Designing a minibinder for a Trametes DUF6699 protein

The target is a DUF6699 domain-containing protein from Trametes, and the sequence used may be a single domain of it. Its binding site spans helices and loops, mixing aromatic side chains with basic and polar ones.

Target sequence: MESRPKKTVRFVSYPPRSRTPSPASSNASDSWASSSGPSTPPHPFPTHRSPGVAHHSEYPSWQTFAASPPISPNYPAFHSAPAEEPMVDPLLEVLPSPALPLLLWDIMVHPNSIKLGSAHSPTARWLAHADLGRCAARTSVKSSRLPLRKMVLIFPGIPLEVEVTPSAEPFWSSQPLPYVAVGDMLYGLYKALRTSIEHSEFERLDSAWRESLRVAFDQRLRRDPQHHTQNLEHGIRRIDYLGDRRRFLGIRPATRRELPSGRRPEETFVVELGRAS

Starting minibinder, 68 residues: HSGNLTPAQLASAKSNDIEDIEANIDMIKKVIQEIKDDPGPGNVKEGLDKLKPLIDEIISLIKEYLAL

The two are predicted to dock like this:
């Protein structure tokens, strides 16, 4: 923490609470939502899908692996603890260092920009509707791996929770899907983070958090001077809790220690982010 | 849909929808430019396959905006 002289950024006002999915709108009543979504995450590939197009596709070893009889315990095994541990779709999965994330995404940028592929290679491809329609996560309940109908996203050390449920009118499917799709997670997270922080929410924070949010907001304004007036009118947004951690690294199940009060471990996931650059 | 939204919250939601529509239009322009820069048949197909989701999202955003 640093005590700073009052530099100028003032909240003259910022918008009231939004109806977008945000932790504030679902704190208590939704913490008990069931984890009985559909069971097995798709295992189309253990790695990125960028080679699905003529430019850089045709990875025989990848196709051979995908064409092999599915060995459910092989790839999802790191999420296949006995019956109770949720499993994350490979597209969203946090990969162990030094592996790079499969999705190339700065979380402040609209998800339509997301590419699947290596940051060091021009073989990246856009996400297709089929990618967005994949089941984002499954829980194991006894011998079933039920797809989740609700996900709660949290961030370590940050008082921010984002609830995600299936979209009623997803553009990636002609029918509503009965589970949280990859698209629901990506777009739901993006939309929730663009929600302005209500004045009452801001005033309940301790002074260190209020200062941190003002600093992050000011930095965000400086990064986008072309839209300064628009960004100023929106005020502090929930993304400002994250500071300069904007590179999406994936999601993983929350541990018991990370679990917010009233949340169920089978539907709660930590969003892992890296620093910008 | 607006039963829980104040007038200020409605204005913000509409503004966000317009910004998202603009983001999709910008991406359409980028995809078209990538097609122009490398017009090989594989890149053209990939670019055209990207345009449809962008248009579908814009349609969805217009529906959301009009429902607010």
């Amino acid at each position: 923490m640093e005590s700073r002289p009052k530099k100028t950024v003032r909240f003259v006002s910022y918008p009231p609470r939004s109806r977008t999915p945000s932790p504030a709108s679902s704190n208590a009543s939704d913490s008990w939502a069931s984890s009985s979504g559909p069971s097995t995450p798709p295992h189309p590939f253990p790695t990125h899908r960028s080679p699905g197009v003529a430019h850089h596709s045709e990875y025989p070893s990848w196709q051979t692996f995908a064409a092999s009889p599915p060995i459910s315990p092989n790839y999802p095994a790191f999420h296949s603890a006995p019956a109770e541990e949720p499993m994350v779709d490979p597209l969203l999965e946090v990969l162990p260092s030094p592996a790079l994330p499969l999705l190339l995404w700065d979380i402040m940028v609209h998800p339509n920009s997301i590419k699947l592929g290596s940051a060091h290679s021009p073989t990246a491809r856009w996400l297709a509707h089929a990618d967005l329609g994949r089941c984002a996560a499954r829980t194991s309940v006894k011998s079933s791996r039920l797809p989740l109908r609700k996900m709660v996203l949290i961030f370590p050390g940050i008082p921010l929770e984002v609830e995600v449920t299936p979209s009623a009118e997803p553009f990636w499917s002609s029918q509503p899907l009965p589970y949280v799709a990859v698209g629901d997670m990506l777009y739901g997270l993006y939309k929730a983070l663009r929600t302005s922080i209500e004045h009452s929410e801001f005033e309940r924070l301790d002074s260190a958090w209020r200062e941190s949010l003002r600093v992050a907001f000011d930095q965000r304004l400086r990064r986008d001077p072309q839209h300064h007036t628009q960004n100023l009118e929106h005020g502090i947004r929930r993304i400002d809790y994250l500071g300069d951690r904007r590179r999406f690294l994936g999601i993983r199940p929350a541990t018991r220690r990370e679990l917010p009060s009233g949340r169920r471990p089978e539907e709660t996931f930590v969003v892992e982010l890296g620093r910008a650059s | 849909h607006s039963g829980n939204l104040t007038p200020a919250q409605l204005a913000s939601a509409k503004s966000n929808d317009i910004e998202d529509i603009e983001a999709n239009i910008d991406m359409i322009k980028k995809v078209i430019q990538e097609i122009k820069d490398d017009p090989g048949p594989g890149n053209v197909k990939e670019g055209l396959d990207k345009l449809k989701p962008l248009i579908d999202e814009i349609i969805s955003l217009i529906k959301e905006y009009l429902a607010l």

All structures and binding effects here are computed predictions, not experimental measurements. Initially, binder helix 1 lies against target H110, N112, W126 and R194, while helix 2 also reaches target H129, F171 and Y187. Each step is compared with the parent, the best design so far, and its substitutions carry forward only if it ranks better.

Q: What does N16W/E46Q, a substitution in each helix, do in step 1?

A: It ranks better and becomes the parent. Binder N16 touches target R194 and hydrogen-bonds to R237; tryptophan instead lies against target R194, H234 and R237, plausibly because a broad ring suits their flat groups. Binder Q46 turns a marginal contact into a hydrogen bond to the target A124 backbone and packing against R125 and W126. The binder shifts, losing salt bridges from its E19 and E64. Neither substitution can be credited alone.

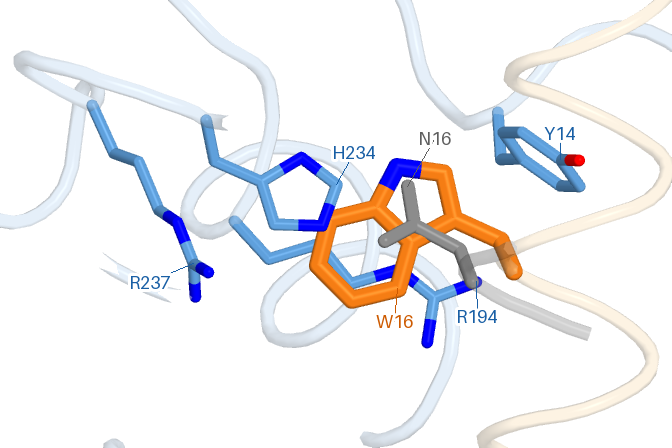
N16W near target R194, H234 and R237, with the old side chain gray, the new one orange and target residues blue. Throughout, dashed lines are the polar contacts of just the one model drawn; the text goes by what most predictions agree on, which may be fewer bonds.

Q: How does N4M/D56N fare in step 2?

A: Predicted affinity is lower. Binder loop position 4 has no lasting contact in either form, while helix 2 position 56 goes from resting on target H129 to grazing H129 and F171. Losing a negative charge beside histidine may matter, but the substitutions are not tested separately.

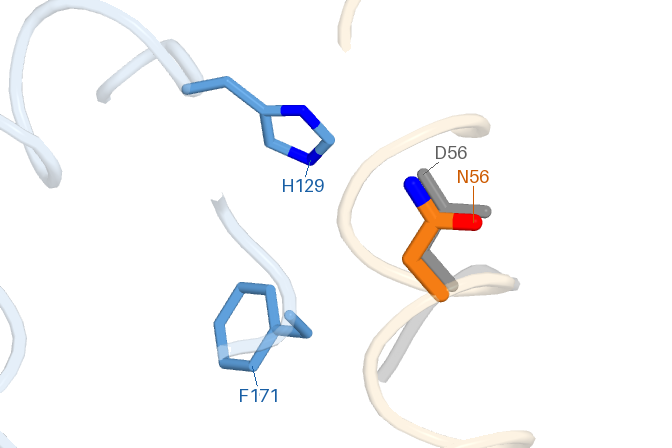
D56N with target H129 and F171.

Q: What follows from the loop substitution L5I in step 3?

A: The ranking is about the same. Neither leucine nor isoleucine holds a target contact here, so their different branching probably matters little.

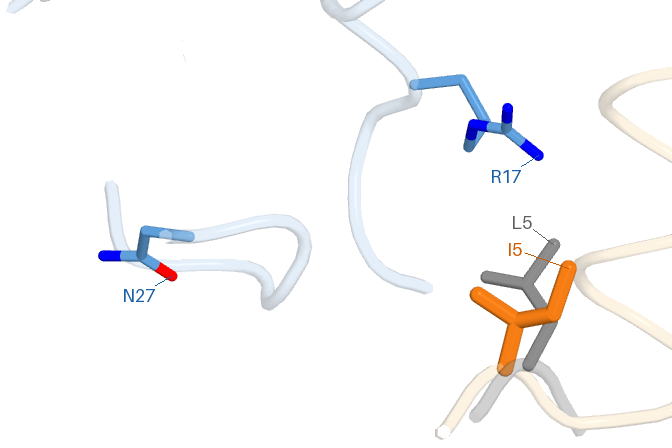
L5I with target R17 and N27.

Q: What about L54I, on helix 2, in step 4?

A: It is predicted to be tolerated, without a gain. Binder L54 rests against target N112 and isoleucine gives this up, suggesting that the contact contributes little.

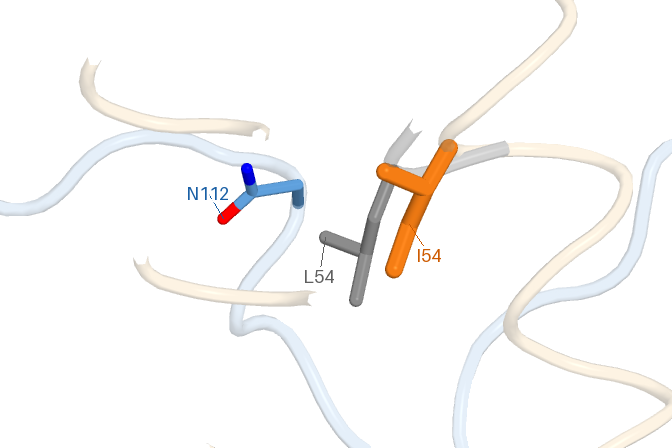
L54I with target N112.

Q: How does K50H, also on helix 2, compare in step 5?

A: It is predicted to boost binding and joins the parent. Both lysine and histidine hydrogen-bond to the target N112 backbone and lean on target W126, so the contacts do not explain the gain. A compact, mostly neutral ring may suit the neighbouring tryptophan better than a flexible, charged chain.

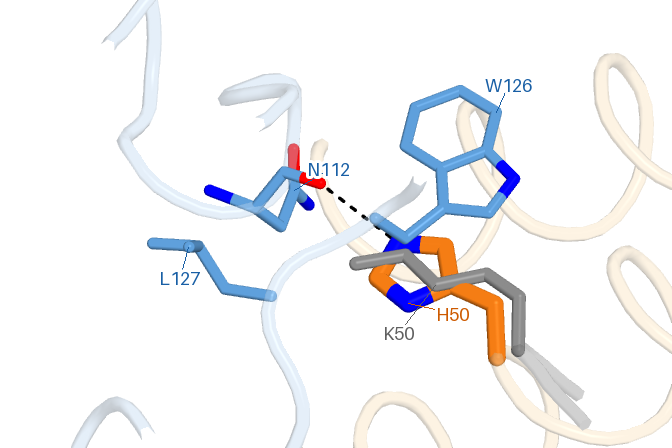
K50H with target N112, W126 and L127.

Q: What happens with L54H in step 6?

A: The design ranks far worse. Histidine touches target N112 as leucine does, although the binder moves. That contact offers no explanation; a polar ring may fit poorly where an aliphatic chain sat.

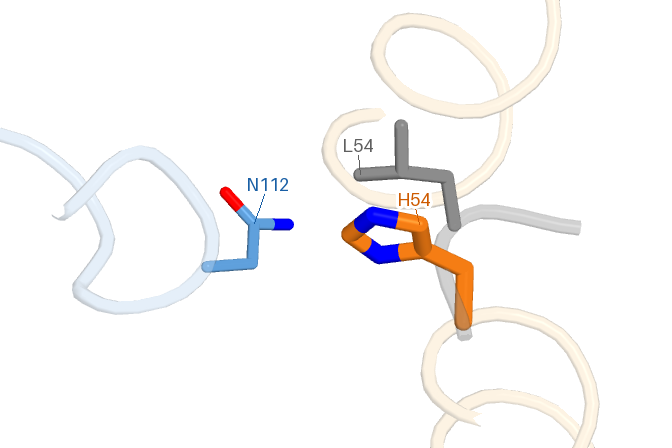
L54H with target N112.

Q: Step 7 lengthens a helix 1 acid through D20E. What results?

A: Predicted affinity is much lower. Binder D20 forms a salt bridge with target R194, whereas glutamate hydrogen-bonds to target H110. Binder E57 loses its own bond to that histidine, and binder W16 trades target H234 for K191. With charge unchanged, the extra reach probably disrupts this polar network.

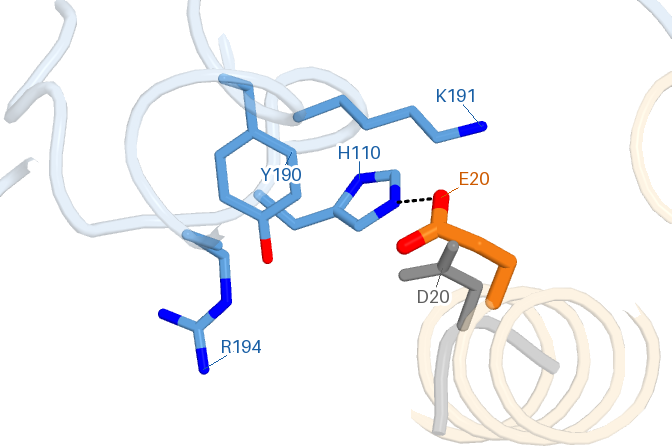
D20E with target H110, Y190, K191 and R194.

Q: What does the polar substitution L5Q do in step 8?

A: Predicted affinity is essentially unchanged. Glutamine, like leucine, finds no stable partner on the target. The binder shifts and its D56 meets target F171, without evident benefit.

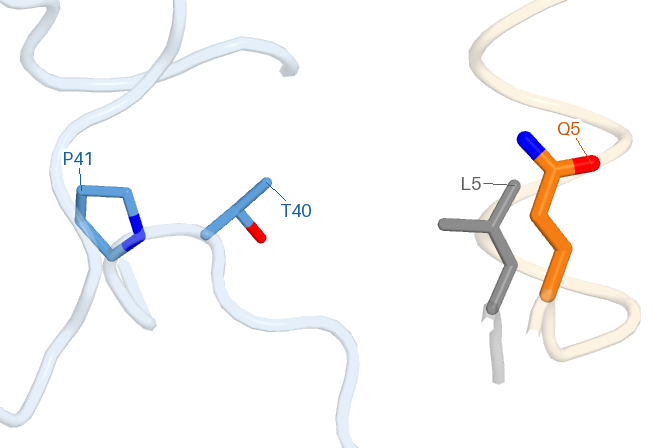
L5Q with target T40 and P41.

Q: And L5V in step 9?

A: It ranks about level with the parent. The smaller valine also stays unengaged, consistent with this loop position contributing little to the interface.

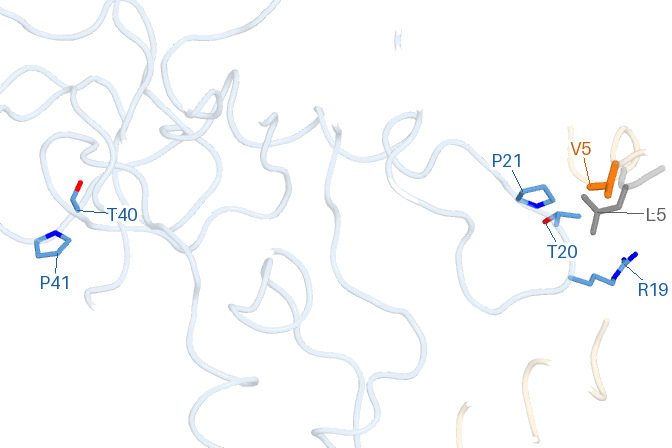
L5V with target R19, T20, P21, T40 and P41.

Q: How does E34V, on helix 1, fare in step 10?

A: It is predicted to be very damaging. Binder E34 only brushes target W126, and valine has no persistent contact. So small a contact change hardly explains the loss. Valine's weak preference for helices or the removal of charge may contribute.

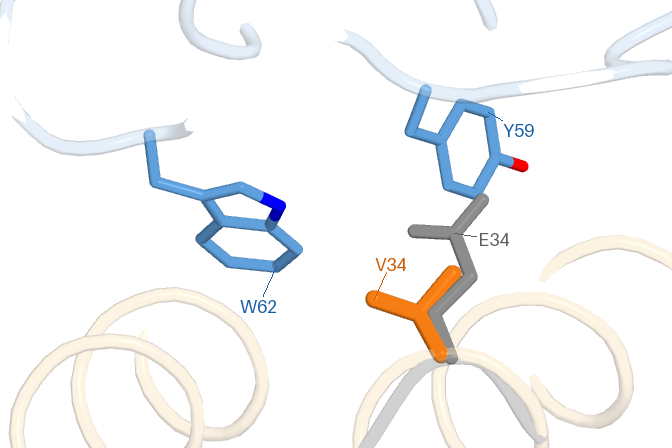
E34V with target Y59 and W62, the old binder superimposed on the new pose.

Q: What comes of P53L, within helix 2, in step 11?

A: Predicted affinity is higher, and L53 is kept. Proline touches only target H129, while leucine reaches target A128, H129, L132, F171 and W172. It probably fills this largely hydrophobic patch better, and removing proline may steady the helix.

As the binder resettles, its E34 gains a salt bridge with target K115 and packs against target W126. Binder Q46 switches its hydrogen bond from the backbone of target A124 to that of W126. Binder N24 loses its bond to target N112, and binder D56 its packing against target H129.

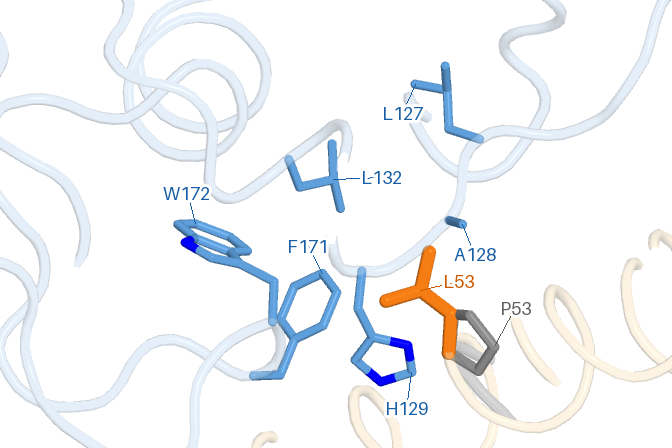
P53L with target A128, H129, L132, F171 and W172.

Q: Step 12 alters both helices with A23M/L54A. How does it rank?

A: About the same as the parent. Binder M23 preserves alanine's contact with target H110 and its backbone hydrogen bond to target N112. Binder A54 loses touch with target N112, while binder N24 regains its bond there. The substitutions could each be neutral or could offset one another.

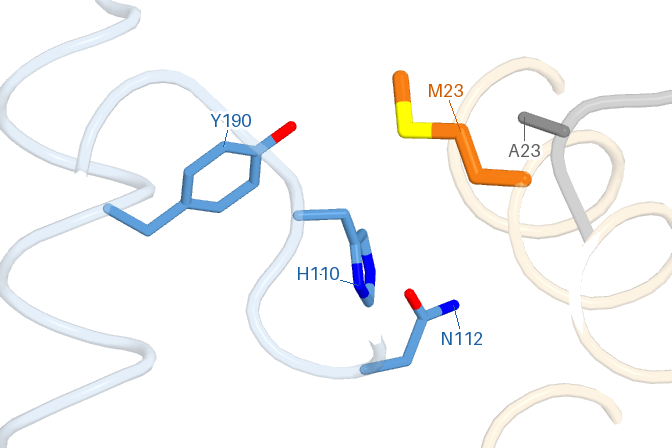
A23M with target H110, N112 and Y190.

Q: What is the effect of E19K/E34I, both on helix 1, in step 13?

A: The pair is predicted to diminish binding sharply. Binder E19 hydrogen-bonds to target H234, which lysine merely skims. Binder I34 still lies against target W126, but lacks glutamate's hydrogen bond to it and the salt bridge with target K115. Removing acids beside a basic surface is a plausible cause, though the share of each substitution is unknown.

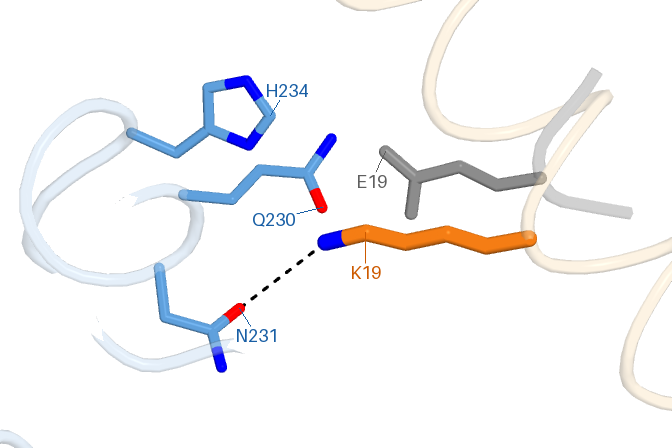
E19K with target Q230, N231 and H234.

Q: What does N24R, on helix 1, bring in step 14?

A: It ranks far worse. Binder N24 sits at the fringe of target H110 and N112; arginine presses against both and hydrogen-bonds to the histidine. However, binder A23 loses its backbone bond to target N112, binder M27 its packing there, and binder E34 its salt bridge. The bulkier residue seems to gain contacts by displacing others.

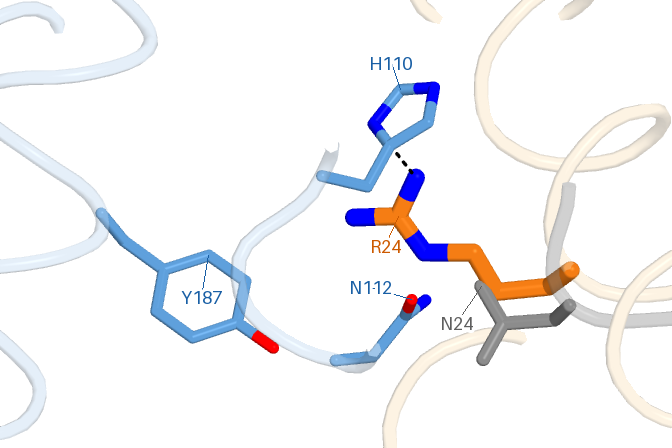
N24R with target H110, N112 and Y187.

Q: How does E64Q, on helix 2, compare in step 15?

A: It is predicted to be tolerated, leaving the parent in place. Binder E64 lost its salt bridge with target K191 in step 1, and neither acid nor amide now keeps a contact, so this charge appears dispensable.

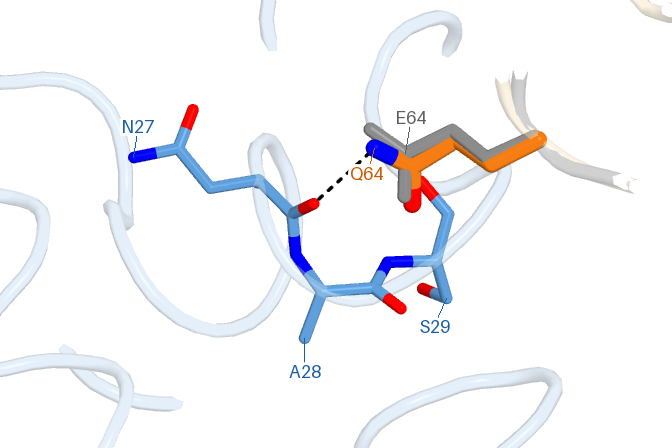
E64Q with target N27, A28 and S29, the old binder superimposed on the new pose.

Q: What happens with N24L in step 16?

A: Predicted affinity is much lower. Leucine makes fuller contact with target N112 than asparagine does, but binder A23 loses its backbone bond there and binder D20 its salt bridge with target R194. Since arginine also disturbs that backbone bond, this position may need a small polar residue.

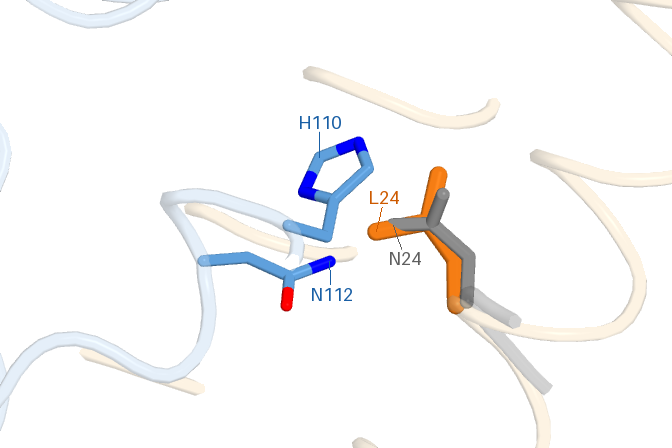
N24L with target H110 and N112.

The best design overall carries N16W/E46Q/K50H/P53L. It ranks far better than the start, and its interface is predicted with confidence.

Final sequence: HSGNLTPAQLASAKSWDIEDIEANIDMIKKVIQEIKDDPGPGNVKQGLDHLKLLIDEIISLIKEYLAL

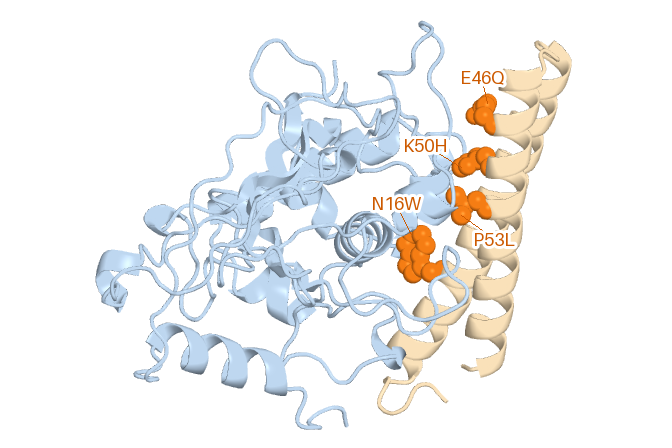
The final complex, with the target pale blue, the binder pale orange and side chains that differ from the start as orange spheres.

For this target, the predictions favor broad packing supported by well-placed polar groups. On binder helix 2, they prefer leucine at 53 against target L132, F171 and W172, and histidine at 50 beside target W126. Binder W16, against target R194, H234 and R237, and binder Q46, at the target W126 backbone, are favored as a pair. Binder M27, against target N112 and W126, and binder E57, bonded to target H110 and Y187, also carry the modelled interface, though neither is varied.

The predictions also favor keeping the helix 1 acids: a short D20 for target R194, E34 for target K115 and W126, and, less certainly, E19 for target H234. Binder positions 5 and 64 accept the changes tried, and 54 appears to suit aliphatic residues. The changes to avoid in the binder are histidine at 54, a longer acid at 20, valine at 34, and larger residues at 24 that unsettle the backbone hydrogen bond from binder A23 to target N112.